A tryptophan on one of the target's strands is the landmark of this site on the DUF3127 domain-containing protein from Capnocytophaga gingivalis. What follows is a ranked series of variants of a 64-residue minibinder modelled against it. Structures and outcomes alike are model predictions, so experiments might show different effects on binding.

Target sequence: MELQGRIKLITPIQEYGANGFRKRELIIVTEEQYPQTISLEFTQGNCELLNGYQPGQVVKVTFDVRGREWTNPQGETKYFNSLVAWRIVNVEAQAQAPVQASTQATPPPPPPAQAPQGGTTFTPQPAVAPSGNDLEDDGLPF

Starting binder: SPEAAAARAIGYAIRIYDEAQRLGPEKMSKKEMMRRFARLVKNMSGEPLERGLEEFFAMMEDLD

The two are predicted to dock like this:
Amino acid sequence: MELQGRIKLITPIQEYGANGFRKRELIIVTEEQYPQTISLEFTQGNCELLNGYQPGQVVKVTFDVRGREWTNPQGETKYFNSLVAWRIVNVEAQAQAPVQASTQATPPPPPPAQAPQGGTTFTPQPAVAPSGNDLEDDGLPF
Amino acid sequence: SPEAAAARAIGYAIRIYDEAQRLGPEKMSKKEMMRRFARLVKNMSGEPLERGLEEFFAMMEDLD
């Protein structure tokens, strides 16, 4: 499946465990009449795909929809969905202005469209295993 | 605290994920991973559990 939108946020890579699981989130806003703010996750080696991107770029993202259910001991069932991305490309519509428009000598480019510079360093806690590992009784017997 | 509970649930997910990577799919199926996680979190609820579940599912999907 594919979505196109303008990058709003790219989170830092989260690592769970010393050499364990890596995850990163990409937030895009679709450019349509009713914009949608969409979170897509990149995992493991795919986390690096985002290294060449920044907020404000228009991108096309290819992803799979993943879904799971969980039933608690009280019999309540919850459903979990995620968009797991594995490809991203820059769309050359960055200016959206036709080239002809730029010949306009029309200066009023009020473009402070300077999306917040990706200085939003979301620092998720480093993924550390719980240090109080008293529940670790490798006794997962059955 | 809710943060500590979430970290605990995520820690359980990490443990199961690491074991599944070592054993491979024939010795640790996704069904078995689910059973182990369910046992570890049986007394958890609310947002901390949901956070752990989200990461656990992401880790399971990575093994595909």

The binder has three helices and covers two aromatic patches. At one, its helices 2 and 3 meet target Trp70, with Phe80 and Arg68 alongside. At the other, its helices 1 and 3 meet target Tyr16 and Phe21. Each step makes one or two swaps in the current lead, the best design so far, and is compared with it.

Step 1 makes E32W and F57N in the starting binder. Glu32, on helix 2, has no lasting target contact, while Phe57, on helix 3, lies against target Arg68, Trp70 and Phe80. If the pair is introduced, the predicted verdict for binding is severe impairment, so the start remains the current lead. The variant has no reliable modelled placement. Loss of the phenyl ring is the likelier cause, though the swaps are not tested separately.

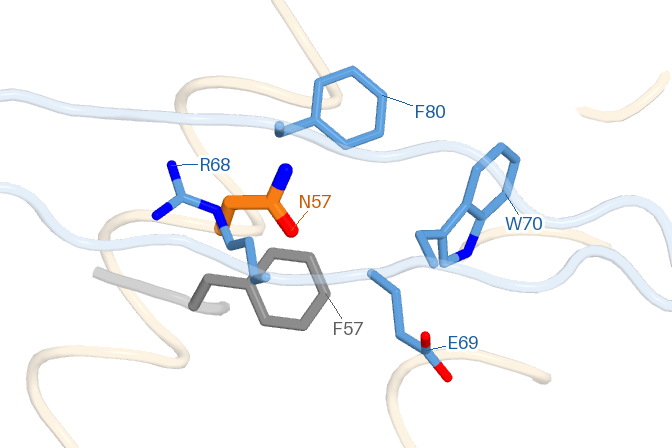
F57N is shown with the old side chain in gray, the new one in orange, and target Arg68, Trp70 and Phe80 in blue. Here and below, any dashes link polar atoms that lie close in one sampled model; some don't hold up in repeat predictions, and the text doesn't count them.

Step 2 is E61D, shortening a helix 3 glutamate that rests on target Arg66. Per the modelling, the swap appears to boost binding, and it is carried forward. Asp61 keeps that contact and adds a salt bridge to target Arg68. The shorter acid probably suits the arginine pair well enough to offset two new like-charge approaches, its own to target Glu41 and that of binder Lys30 to target Arg68.

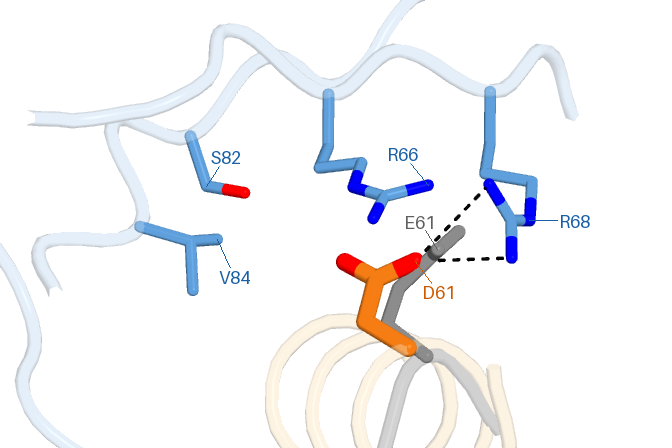
E61D is shown with target Arg66, Arg68, Ser82 and Val84.

Step 3, F57E, puts an acid in place of the ring that contacts target Arg68, Trp70 and Phe80. Introduced into this binder, it is a major setback for predicted binding and is dropped. No dependable complex emerges. A glutamate could in principle pair with the arginine, but it is presumably a poor partner for the two aromatic rings.

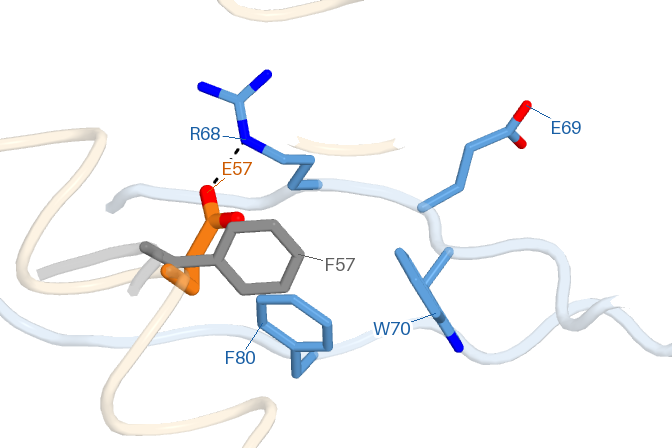
F57E is shown with target Arg68, Trp70 and Phe80.

Step 4 combines I14F on helix 1 with M59I on helix 3. Ile14 touches target Tyr16 and Gly17, and Met59 lies across target Tyr16 and Phe21. If both go in, the computed verdict is impaired binding, and the current lead stands. The binder cannot be placed with confidence. Both swaps stay hydrophobic, so the trouble may be shape, from either the bulkier ring or the branched isoleucine.

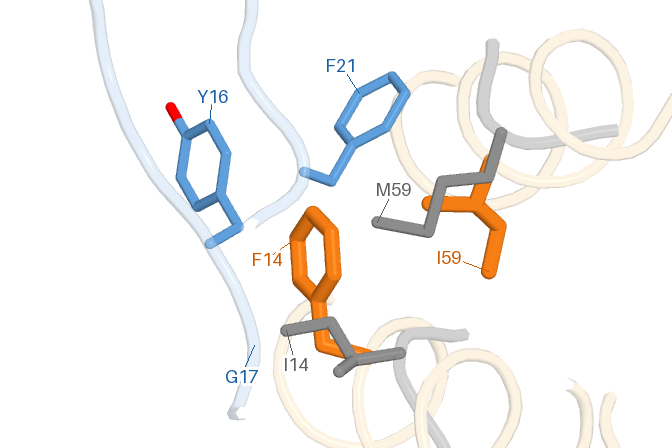
I14F and M59I are shown with target Tyr16, Gly17 and Phe21.

Step 5 brings Q21K and E55L. Gln21, on helix 1, makes no steady contact, while Glu55, on helix 3, rests on and hydrogen-bonds to target Tyr16 and forms a salt bridge with target Lys23. Per the prediction, the pair appears to boost binding greatly, and both swaps join the current lead. Leu55 covers target Tyr16 and Phe21, and binder Lys21 reaches target Asn19. Binder Glu54 takes over the Lys23 bridge and binder Asp18 engages target Ala18 and Asn19, though binder Tyr17 and Asp64 lose polar links. A hydrocarbon plausibly suits the two rings better than an acid does, but the credit belongs to the pair.

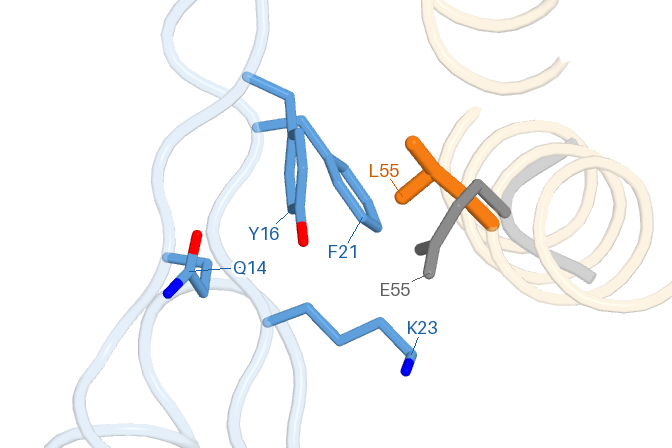
E55L is shown with target Tyr16, Phe21 and Lys23.

Step 6 is M59S, trimming the methionine that spans target Tyr16 and Phe21. In this binder, the swap is a setback for modelled binding and is not kept. Ser59 reaches only Phe21, and the binder shifts on the target. A small polar side chain probably leaves too much of the aromatic patch uncovered.

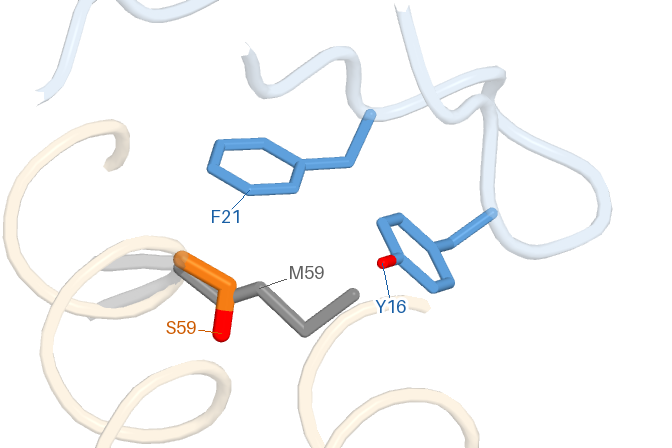
M59S is shown with target Tyr16 and Phe21.

Step 7 pairs K42L with L53E. Lys42, in a binder loop, only grazes target Pro73, whereas Leu53, on helix 3, sits against target Trp70 and Phe80. If these are introduced, the expected verdict is much weaker binding, so neither is retained. The model settles on no trustworthy arrangement. The cost of burying a charge against two rings makes L53E the main suspect.

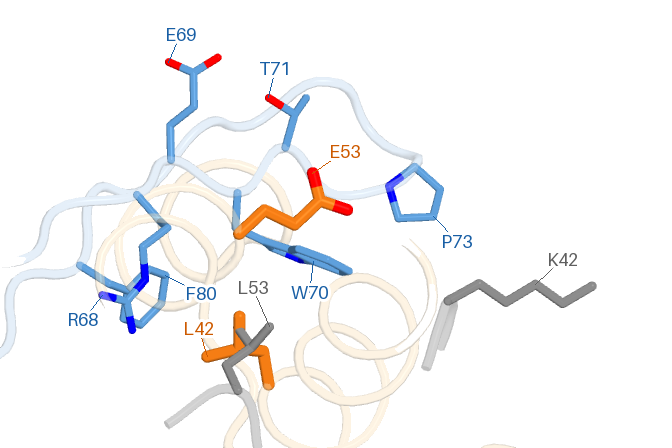
L53E and K42L are laid onto the earlier design's pose, with target Trp70, Pro73 and Phe80.

Step 8 makes D18H and A58V. Asp18, on helix 1, touches target Gly17 and Ala18 and hydrogen-bonds to Ala18 and Asn19 in that loop. Ala58, on helix 3, tucks against target Phe21 and Lys23. Per the calculation, the pair appears to compromise binding and is set aside. His18 loses hold of the loop, Val58 keeps only Phe21, and the binder moves, breaking its Glu54 bridge to target Lys23. Lost hydrogen bonds or crowding by valine could each be responsible.

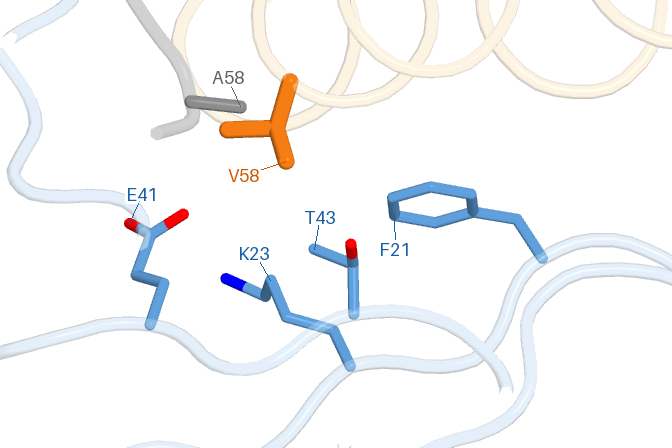
A58V is shown with target Phe21, Lys23, Glu41 and Thr43.

Step 9, M34E, replaces a helix 2 methionine that leans on target Trp70. Introduced here, it is a roughly neutral change for predicted binding, and the current lead keeps its methionine. Glu34 just brushes the tryptophan, the binder shifts, and its Glu54 loses the bridge to target Lys23. This position may lie at the rim of the patch, where a charge can turn toward water.

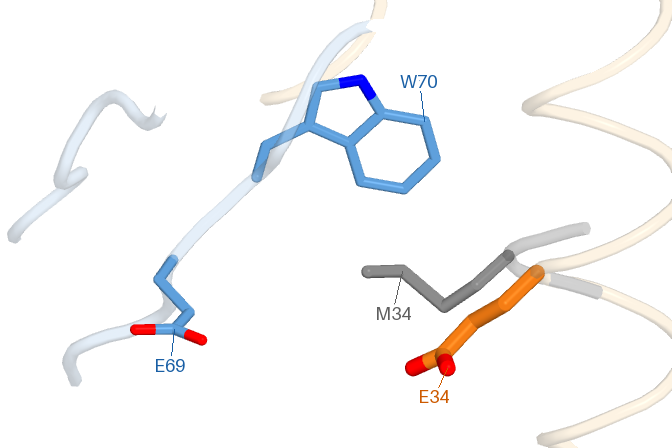
M34E is shown with target Glu69 and Trp70.

Step 10 puts L55F and A58S into helix 3. Leu55 covers target Tyr16 and Phe21, and Ala58 meets target Phe21 and Lys23. If both are made, the modelled verdict for binding is heavy impairment, and they are discarded. Phe55 still touches both rings, while Ser58 trades alanine's packing for a hydrogen bond to target Glu41. The binder repositions, its Ile10 leaving target Tyr16 and its Glu54 leaving target Lys23. Added bulk, added polarity or both may disturb a close fit.

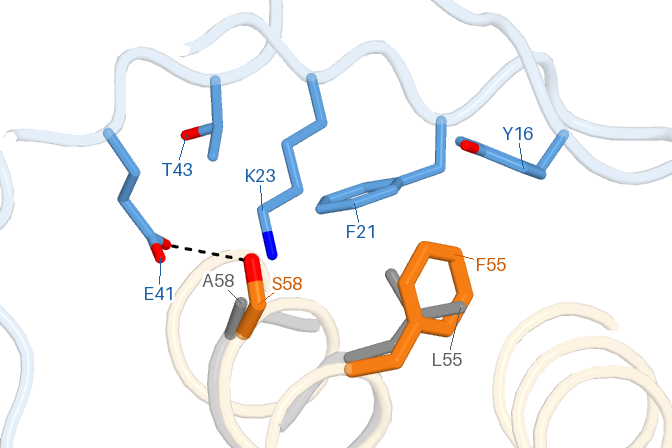
A58S and L55F are shown with target Tyr16, Phe21, Lys23 and Glu41, the old binder laid onto the new pose.

Step 11 combines Y17L and L55M. Tyr17, on helix 1, rests on target Phe21, and Leu55 contacts that ring and target Tyr16. Per the model, the pair appears to compromise binding badly, leaving the current lead in place. Met55 retains both partners, but Leu17 has no steady contact. Binder Asp18 also loses its bond to the backbone of target Asn19, and binder Glu54 its salt bridge. That points toward the missing tyrosine without clearing the methionine.

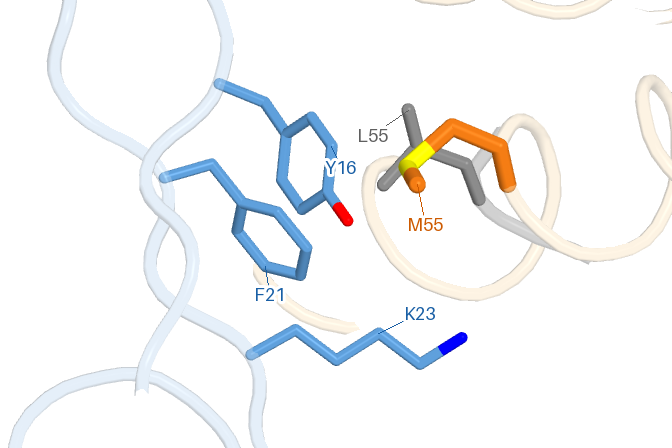
L55M is shown with target Tyr16, Phe21 and Lys23.

Step 12 is L55V with D62Y, both on helix 3. Leu55 spans target Tyr16 and Phe21, while Asp62 touches target Phe21 and hydrogen-bonds to target Gln44. Together they are a large setback for computed binding and go no further. Val55 reaches only Tyr16, Tyr62 keeps its neighbours without the hydrogen bond, and binder Asp18 loses part of its grip on the target loop. Each swap removes an interaction, so both may contribute.

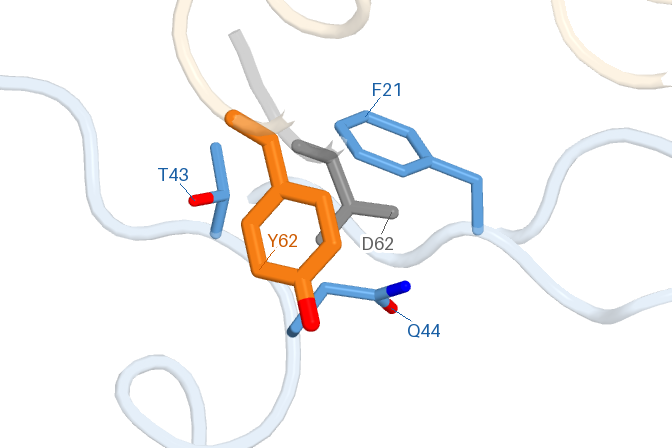
D62Y is shown with target Phe21, Thr43 and Gln44.

Step 13 makes E50R and D62E. Glu50, early in helix 3, pairs with target Lys78 and lies on target Phe80, and Asp62 contacts target Phe21 and Gln44. If these swaps are introduced, the predicted verdict is weaker binding, so they are left out. Arg50 scarcely reaches Phe80, Glu62 lacks the hydrogen bond to Gln44, and the binder shifts. The charge reversal forfeits a salt bridge, and the longer acid may overshoot its partner.

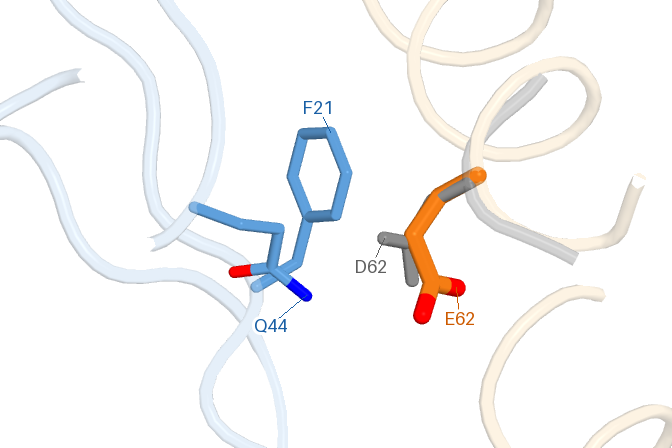
D62E is shown with target Phe21 and Gln44.

Step 14, F57Q, puts a neutral amide where the ring meets target Arg68, Trp70 and Phe80. Per the prediction, it appears to compromise binding severely, and Phe57 stays. Gln57 touches only Arg68, and in the shifted complex binder Phe37 comes off target Trp70. Since uncharged glutamine fares poorly just as glutamate does, the likely problem is the loss of a large nonpolar surface.

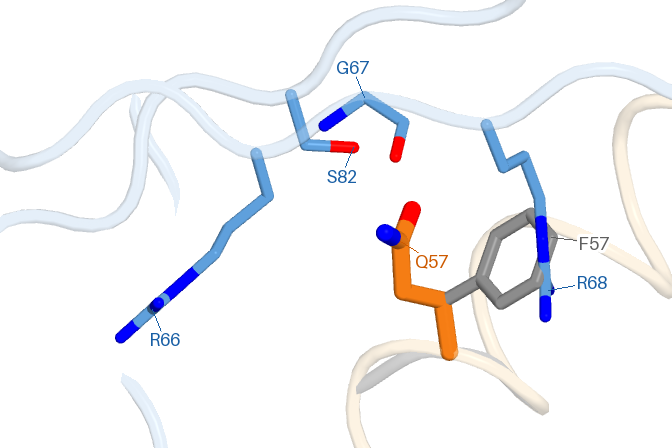
F57Q is shown with target Arg66, Arg68 and Ser82, the old binder laid onto the new pose.

Step 15 pairs I14A with E50M. Ile14 lies on target Tyr16, and Glu50 bridges to target Lys78 while touching target Phe80. Introduced into this binder, the pair is an improvement for predicted binding and joins the current lead. Ala14 only skims target Tyr16 and Gly17, and Met50 lies on Phe80 without the salt bridge. Binder Tyr17 regains its hydrogen bond to target Gln44, and binder Asp64 its bridge to target Arg66. Methionine may suit the ring better, or alanine may let helix 1 settle, but their shares are unknown.

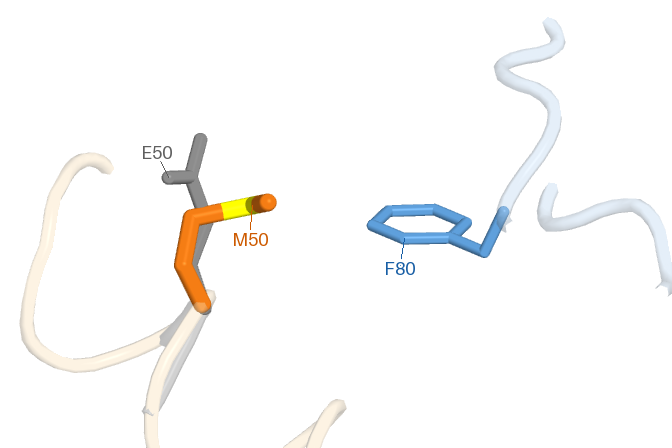
E50M is shown with target Phe80, the old binder laid onto the new pose.

Step 16 is D61Q, neutralising an aspartate that bridges to target Arg66 and Arg68 but also sits near target Glu41. If it is introduced, the computed verdict for binding is impairment, and Asp61 is kept. Gln61 touches Arg66 with neither bridge, the binder moves, and its Asp64 loses that arginine too. Attraction to the arginines seems to outweigh repulsion from the glutamate.

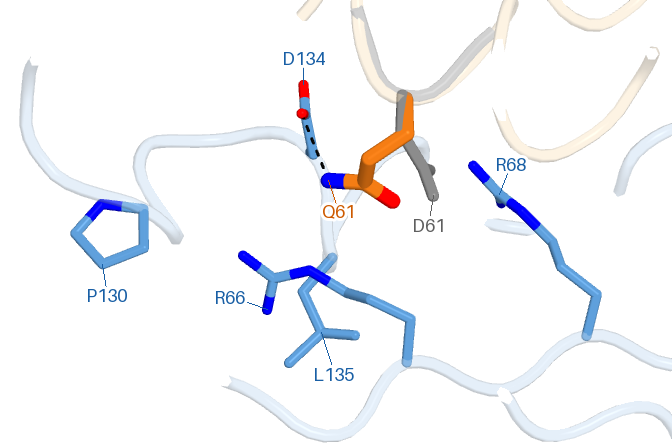
D61Q is shown with target Arg66 and Arg68, the old binder laid onto the new pose.

Step 17 brings D18V and E32S. Asp18 hydrogen-bonds to the backbone of target Ala18 and Asn19 and to the Asn19 side chain, while Glu32 has no regular partner. Per the modelling, the pair appears to compromise binding sharply and is dropped. Val18 makes only glancing contact with the loop, Ser32 remains unengaged, and the binder slips out of contact with target Lys23. Valine's side chain cannot accept hydrogen bonds, which is the most plausible explanation.

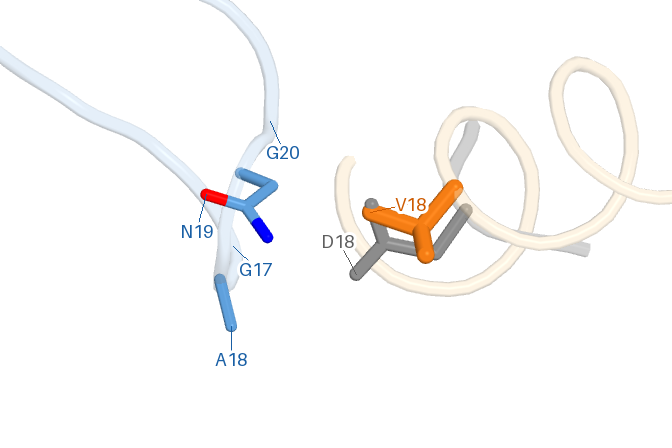
D18V is shown with target Gly17, Ala18, Asn19 and Gly20.

Step 18, R39F, changes a helix 2 arginine with no persistent target contact. In this binder it is about neutral for expected binding, and the current lead is unchanged. Phe39 finds no steady partner either, although binder Val41 loses its contact with target Trp70. An aromatic ring presumably offers little when it has nothing to lie against.

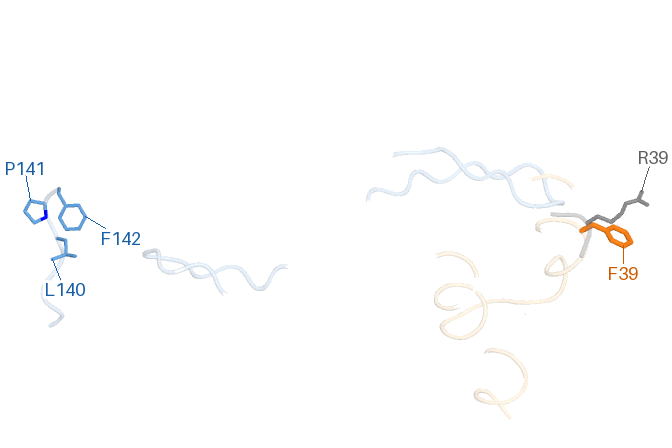
R39F is shown with target Leu140, Pro141 and Phe142.

Step 19 combines A14L and F37D. Ala14 lightly touches target Tyr16 and Gly17, and Phe37, on helix 2, presses on target Trp70. If both are introduced, the predicted verdict for binding is severe impairment, and neither is adopted. No credible bound structure results. An acid in place of a ring beside the tryptophan is a likely cause, though the larger leucine may add to it.

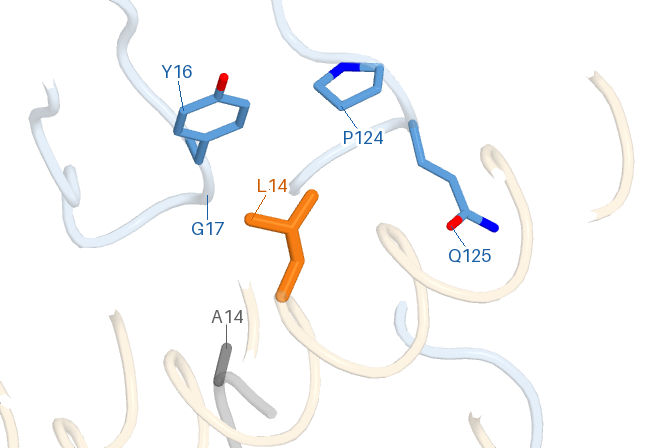
A14L is shown with target Tyr16 and Gly17.

The best design overall is the one from step 15, which carries I14A, Q21K, E50M, E55L and E61D. It ranks far above the start for predicted binding, and its interface is modelled with confidence.

Final binder: SPEAAAARAIGYAARIYDEAKRLGPEKMSKKEMMRRFARLVKNMSGEPLMRGLELFFAMMDDLD

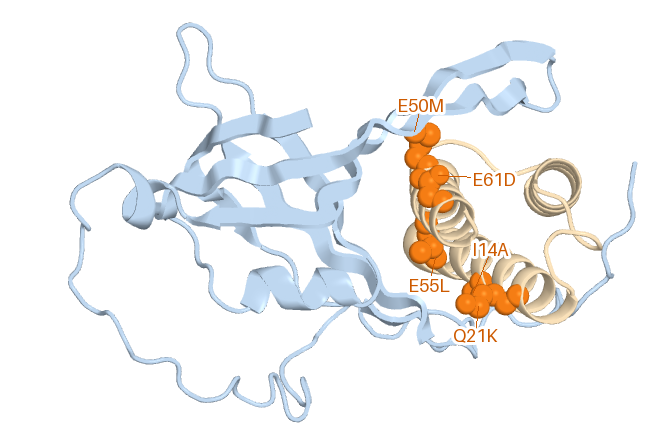
The whole final complex is shown with the target in pale blue, the binder in pale orange, and side chains that differ from the start as orange spheres.

Against this target, the predictions favor nonpolar cover for both aromatic patches. At target Trp70 and Phe80, the clearest case is binder Phe57, where every polar replacement tried comes with a large loss. Paired swaps also support binder Leu53 and Phe37 and allow methionine at 50, while position 34 tolerates an acid. At target Tyr16 and Phe21, the favored binder residues are a long, nonpolar Met59 and, on paired evidence, Leu55, an aromatic Tyr17 and small alanines at 14 and 58.

Around those patches, the predictions favor short acids with specific partners. Binder Asp61, facing target Arg66 and Arg68, outranks both glutamate and glutamine. Binder Asp18 at the target's Ala18 and Asn19 loop and binder Asp62 at target Gln44 also look worth keeping, though neither is varied alone. The changes to avoid are polar or charged side chains at binder positions 37, 53, 57 and 59, extra bulk at 58, and swaps that strip those aspartates of their hydrogen bonds or salt bridges.